Designing a minibinder for a Tsukamurella PadR-family regulator

The target is a PadR-family DNA-binding transcriptional regulator from Tsukamurella, possibly a single domain: MSLRYAALGLLAQQPGSGYDLLRRFDRSIGNFWVATQSQLYSELGKLERDGYIEIVDTGPRARKVYSATAAGRADLAAWLDQPVIDTPPRNTKLLRAFLLTEADDAVARRFFDTVITHARTRIDVLTAIREGLKDLDYVTPFDRIAIDHGLRHNRTDIEWATAALAYLADQGGTPPA

The starting binder is: SDEELAEAIFQLIQKIRSLKKEYMKRRDEDDDDDDDDDDDDEDFDELYEEIEDLYQELMDLIFRFIFNN

Predicted starting complex, target first:
Amino acid sequence: MSLRYAALGLLAQQPGSGYDLLRRFDRSIGNFWVATQSQLYSELGKLERDGYIEIVDTGPRARKVYSATAAGRADLAAWLDQPVIDTPPRNTKLLRAFLLTEADDAVARRFFDTVITHARTRIDVLTAIREGLKDLDYVTPFDRIAIDHGLRHNRTDIEWATAALAYLADQGGTPPA
Amino acid sequence: SDEELAEAIFQLIQKIRSLKKEYMKRRDEDDDDDDDDDDDDEDFDELYEEIEDLYQELMDLIFRFIFNN
Repeated sequence: MSLRYAALGLLAQQPGSGYDLLRRFDRSIGNFWVATQSQLYSELGKLERDGYIEIVDTGPRARKVYSATAAGRADLAAWLDQPVIDTPPRNTKLLRAFLLTEADDAVARRFFDTVITHARTRIDVLTAIREGLKDLDYVTPFDRIAIDHGLRHNRTDIEWATAALAYLADQGGTPPA
Repeated sequence: SDEELAEAIFQLIQKIRSLKKEYMKRRDEDDDDDDDDDDDDEDFDELYEEIEDLYQELMDLIFRFIFNN
């Protein structure tokens, strides 16, 4: 269902062929939403059949160039107004943490220390990226929101891993070094 | 790797800043002189398009860094 709106949204931003859409998707939404080329072309067919996109040009080699219709833009706006309903993503950090009862204390502490160290490095990089972008006029509100999401995600990992290390120490394991 | 990706991101930021300075410099020179030929105009349009393409590549790399951890 969300793939339909990803395709509709990209065409609402800019008209394009199926190849243009696939390229734009891979460079943007595809970084956080998995889809195949076949799935994307299937959604284009459905969107055209439903009148949410239309062919506005035929380019070289008979490529169809699509654009969002007024009905498509209204459908996108209505979907964006709906409550977010997500399925839980796969989460390797949580899977490993769940299984740490099968590891000795040194392995468990190393795991959380690594989470903290990795997250701190990523915060430093994202902070520098944000500083580097502040003078660029091309930065959209979503670009800023996405970078902030990355910063907060890594801060949450630090808080989580720090609390886990404190909990492990309080369980009467090895005294803090 | 995250390090390689971060390096590529920072190189693109620096390149975009450099091209924007060149773009603004040509803008100022064009306003000062009516004798500019069409070759300068074509290079100016190509520079603008290059900056836009690099910005899109930059955001792709940034999203990859954020979401492919």

All structures and outcomes here reflect how a computer model sees the interface, and none is a laboratory measurement.

Should we worry that K20Q+E52F+R64N might wreck binding? No, it is predicted to enhance it. In the binder's first helix, Q20 trades a salt bridge with the target's D137 for hydrogen bonds to the loop backbone at D135 and D137. In the second helix, F52 reaches the target's Y138, where glutamate made no steady contact. Either change could explain the gain, and all three replacements carry forward into the incumbent, the best design so far.

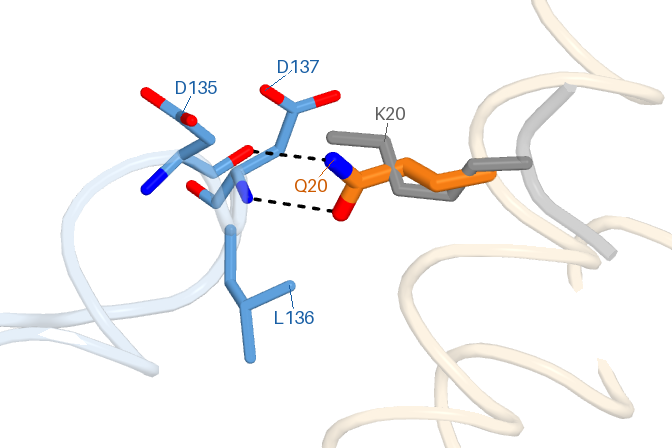
K20Q beside the target's D135, L136 and D137, with the old side chain gray, the new one orange and target residues blue. In every panel, a dashed line is a polar contact in that particular model; a bond that most other predictions lack is treated as absent in the text.

Does M24K+I51T+N69S improve recognition of the target? Yes, predicted recognition improves. K24, in the first helix, forms a salt bridge with the target's D137, which methionine only grazed, and the binder's Y23 gains hydrogen bonds to D137 and Y138. T51 keeps isoleucine's contact with Y138, while the terminal S69 remains peripheral. Pairing charges at this acidic loop plausibly helps. This variant becomes the incumbent.

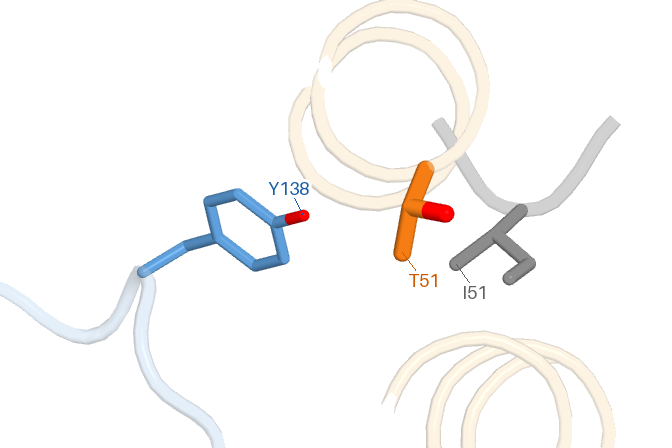
I51T beside the target's Y138.

Would F52Y+M59Q+I66Y be a stronger or a weaker candidate? Much weaker, by prediction. Near the second helix's end, I66 touches the target's L126 and I147 and bonds to R122 through its backbone. The larger tyrosine gives these up for A146, H149 and G150. New hydrogen bonds, from Y66 to the target's H149 and Q59 to its D143, apparently cannot offset the disturbed hydrophobic packing.

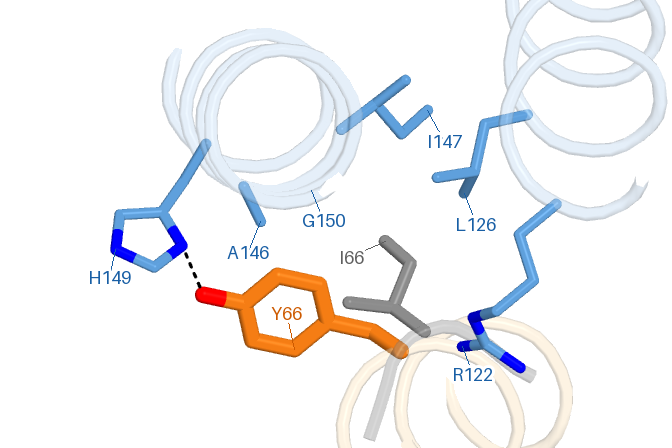
I66Y with the target's R122, L126, A146, I147, H149 and G150.

We need a binder at least as good as the incumbent, so does F10V+Y55F+F65L clear that bar? No, it is predicted to fall short. In the first helix, valine loses F10's hold on the target's V125, A128 and I129. In the second, L65 no longer reaches the target's L126, and F55 lacks the hydroxyl that bonded to D143. The smaller side chains probably cover the target's helix less well.

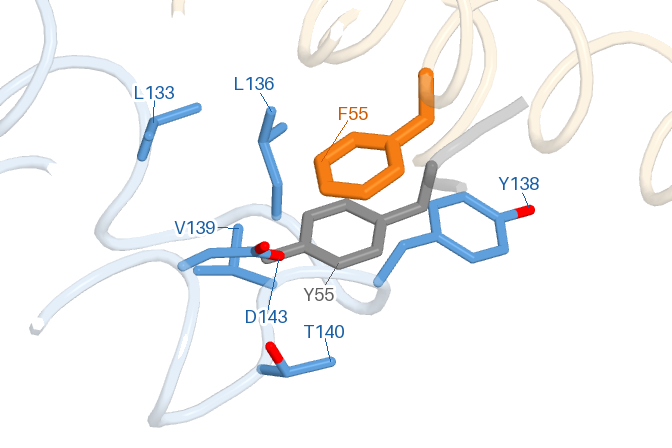
Y55F with the target's L133, L136, Y138, V139, T140 and D143.

Is there reason to fear that E57W+F65H+F67L harms binding? Yes, binding is predicted to worsen. W57 replaces a salt bridge to the target's R27 with simple contact. The more polar H65 keeps its backbone bond to the target's R122 but loses the packing against R122, V125 and L126. In the binder's tail, L67 leaves the target's F32 for L126 and A146. The pose also shifts, making blame hard to assign.

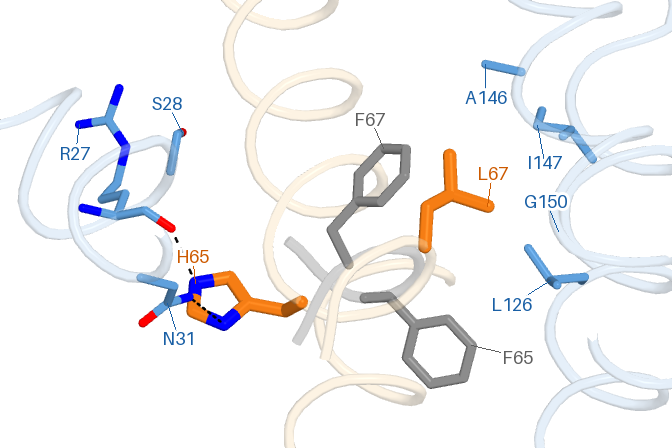
F65H+F67L with the target's R27, S28, N31, L126, A146, I147 and G150.

Does I13K+I16V+S69T help the binder recognize its target? No, modelled recognition worsens sharply. I13, in the first helix, lies against the target's G132 and L133, whereas lysine retains only G132, and the binder's R17 loses its bond to that glycine's backbone. V16 still meets the target's L136. A charge on this nonpolar patch is the likeliest problem, though it is not tested alone.

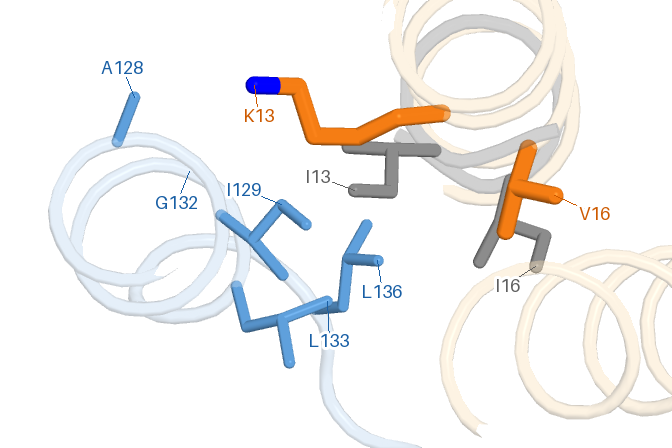
I13K+I16V with the target's A128, I129, G132, L133 and L136.

Is F52M+L58A+F65Y the stronger or the weaker candidate? Neither, as the prediction is about equivalent, and the incumbent stays. Y65 preserves phenylalanine's contacts with the target's R122, V125 and L126, M52 still meets Y138, and A58 gives up only glancing contacts. A six-membered aromatic ring seems to suit position 65, with or without a hydroxyl.

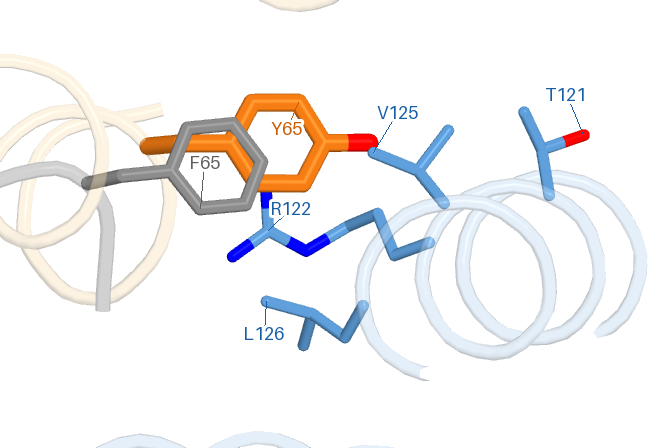
F65Y with the target's T121, R122, V125 and L126.

Does T51I+M59H+F63D at least match the incumbent? No, it is expected to bind less well. In the second helix, the charged D63 abandons phenylalanine's contact with the target's A146 for T36, and the pose shifts. H59 gains a hydrogen bond to the target's D143, but the binder's I51 and Y23 both lose Y138. These lost contacts may outweigh the new bond.

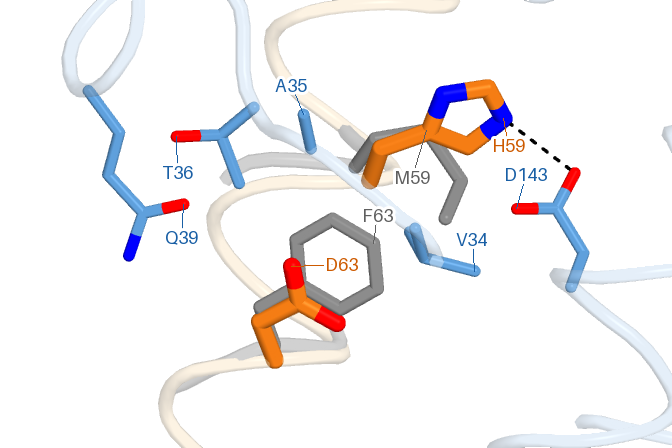
F63D+M59H with the target's V34, A35, T36, Q39 and D143, the old binder laid onto the new pose.

Should L58Q+I62Y+F67N worry us? Yes, predicted binding is far worse. I62, in the second helix, sits among the target's I129, L133 and I147. Tyrosine exchanges L133 for L126 and bonds to the backbone of A146, while the binder's I66 loses I147. Q58 and N67 put polar groups against the target's L133 and F32. Extra bulk and polarity probably suit these oily surfaces poorly.

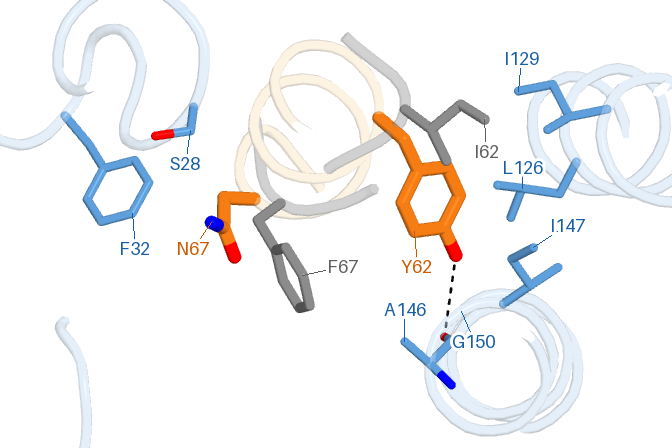
I62Y+F67N with the target's S28, F32, L126, I129, A146, I147 and G150.

Does D2Y+K24R+T51D confer better recognition? No, the model expects poorer recognition. At the binder's N-terminal end, Y2 touches the target's T121 but forfeits the salt bridge to R122. R24 keeps the bridge to the target's D137, but D51 brings a negative charge close to that same aspartate. Both the lost attraction and the added repulsion could contribute.

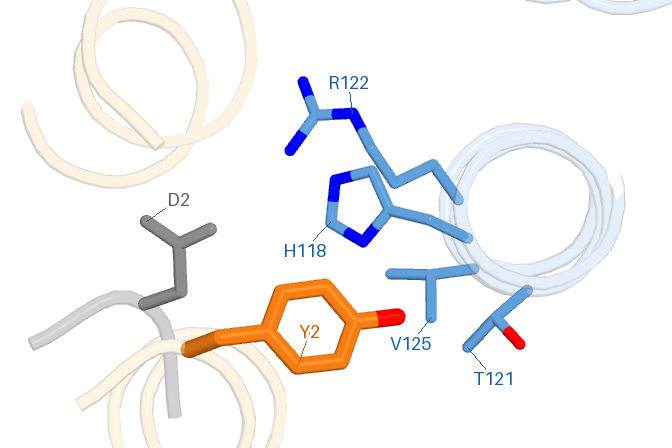
D2Y with the target's H118, T121, R122 and V125.

Would F10L+F52L+F65G make a stronger or a weaker binder? Far weaker, the prediction says. L10 loses the target's V125, and G65, with no side chain, merely brushes R122. The binder's I62 and I66 also lose the target's I147, although L52 keeps Y138. Glycine tends to destabilize helices, which may compound the missing packing.

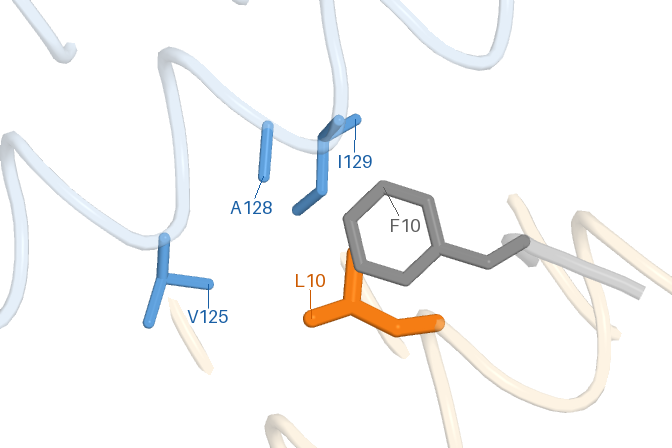
F10L with the target's V125, A128 and I129.

Does I16A+Y48D+Y55T meet the incumbent's standard? Yes, it roughly matches it in prediction, without displacing it. A16 still touches the target's L136, and D48, in the second helix, still bonds to Y138. T55 retains the target's Y138 and V139 but loses the bond to D143, and the binder's Y23 loses its hydrogen bonds to the loop. Those bonds appear dispensable here, perhaps because the binder's R17, L58 and M59 gain packing.

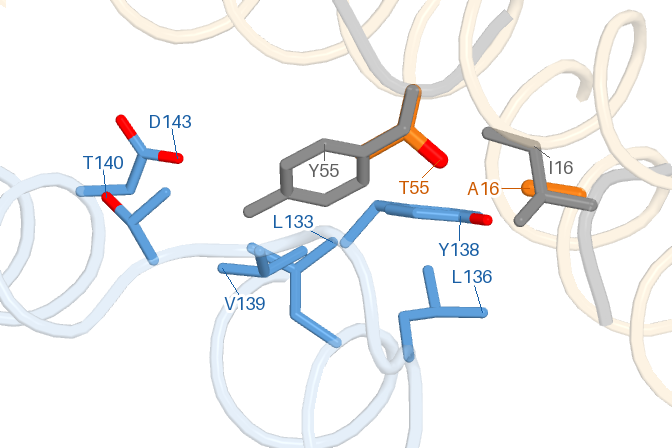
Y55T+I16A with the target's L133, L136, Y138, V139, T140 and D143.

Might F10L+T51I+Y55W damage binding? Yes, the computed outcome is worse. L10 again misses the target's V125. I51 keeps the target's Y138, and W55 adds L133 and L136 while losing the D143 bond, but the binder's Y23 detaches from the loop. Broader contact at position 55 evidently does not rescue this combination.

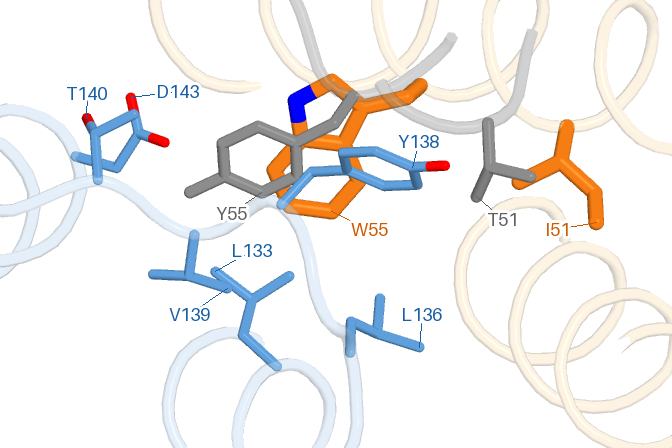
Y55W+T51I with the target's L133, L136, Y138, V139, T140 and D143.

Is recognition improved by Y55N+L58I+S69Q? No, it is predicted to decline. N55 keeps the target's Y138 but loses V139 and D143, and the binder's Y23 and Y48 lose their bonds to Y138. I58 remains marginal. Q69 gains a bond to the target's H153, seemingly too little to compensate for a looser hold on the loop.

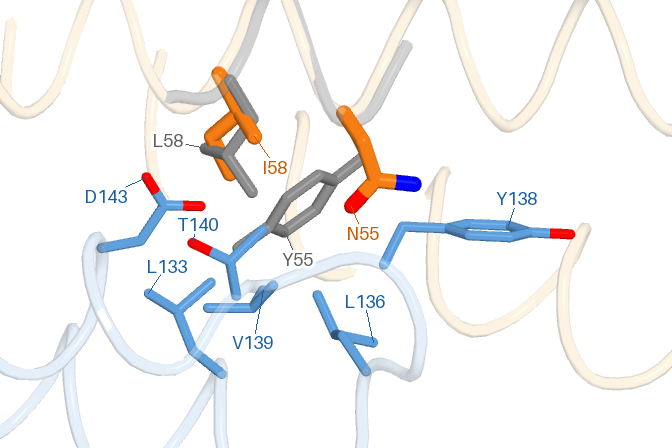
Y55N+L58I with the target's L133, L136, Y138, V139, T140 and D143.

Is F10Y+Y55Q+I66V a stronger or a weaker prospect? Weaker, according to the model. Of their former target partners, Y10 keeps only A128 and Q55 only Y138. The shorter V66 trades the target's R122, L126 and I147 for A146. Each replacement sheds hydrophobic contact, so any of them could contribute.

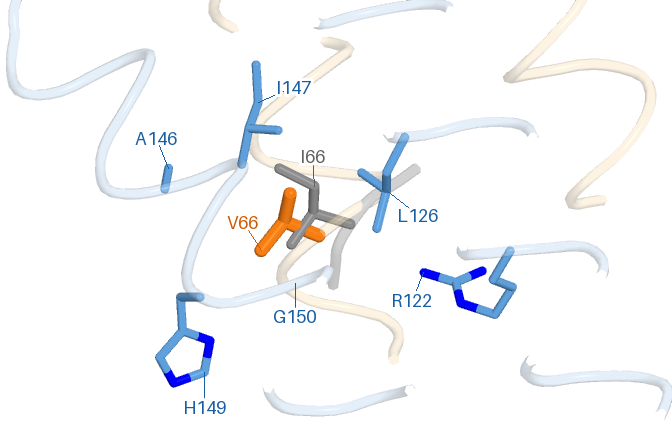
I66V with the target's R122, L126, A146, I147, H149 and G150.

The best design overall comes from the second round, carries K20Q+M24K+I51T+E52F+R64N+N69S, and has a confidently predicted interface: SDEELAEAIFQLIQKIRSLQKEYKKRRDEDDDDDDDDDDDDEDFDELYEETFDLYQELMDLIFNFIFNS

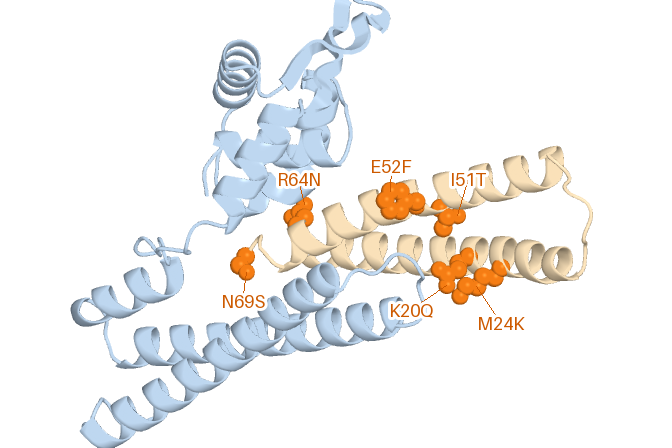
The final complex, with the target pale blue, the binder pale orange and side chains that differ from the start as orange spheres.

For this target, the predictions favor hydrophobic coverage of V125, L126, I129, L133 and I147. On the binder, that means phenylalanine at 10, isoleucine at 13, 62 and 66, and phenylalanine or tyrosine at 65, with F63 and F67 covering the target's A146 and F32.

At the target's D135 to V139 loop, they favor the binder's Q20 for backbone bonds, K24 opposite D137, and T51, a nonpolar residue at 52 and Y55 around Y138. Threonine at 55 is tolerated in one combination. The best design also keeps D2 and E57 opposite the target's R122 and R27.

Because replacements always come in groups, individual preferences remain inferences. The predictions argue against charges at binder positions 13 and 63, tyrosine at 62 or 66, smaller side chains at 10 or 65, and an acid at 51 beside the target's D137.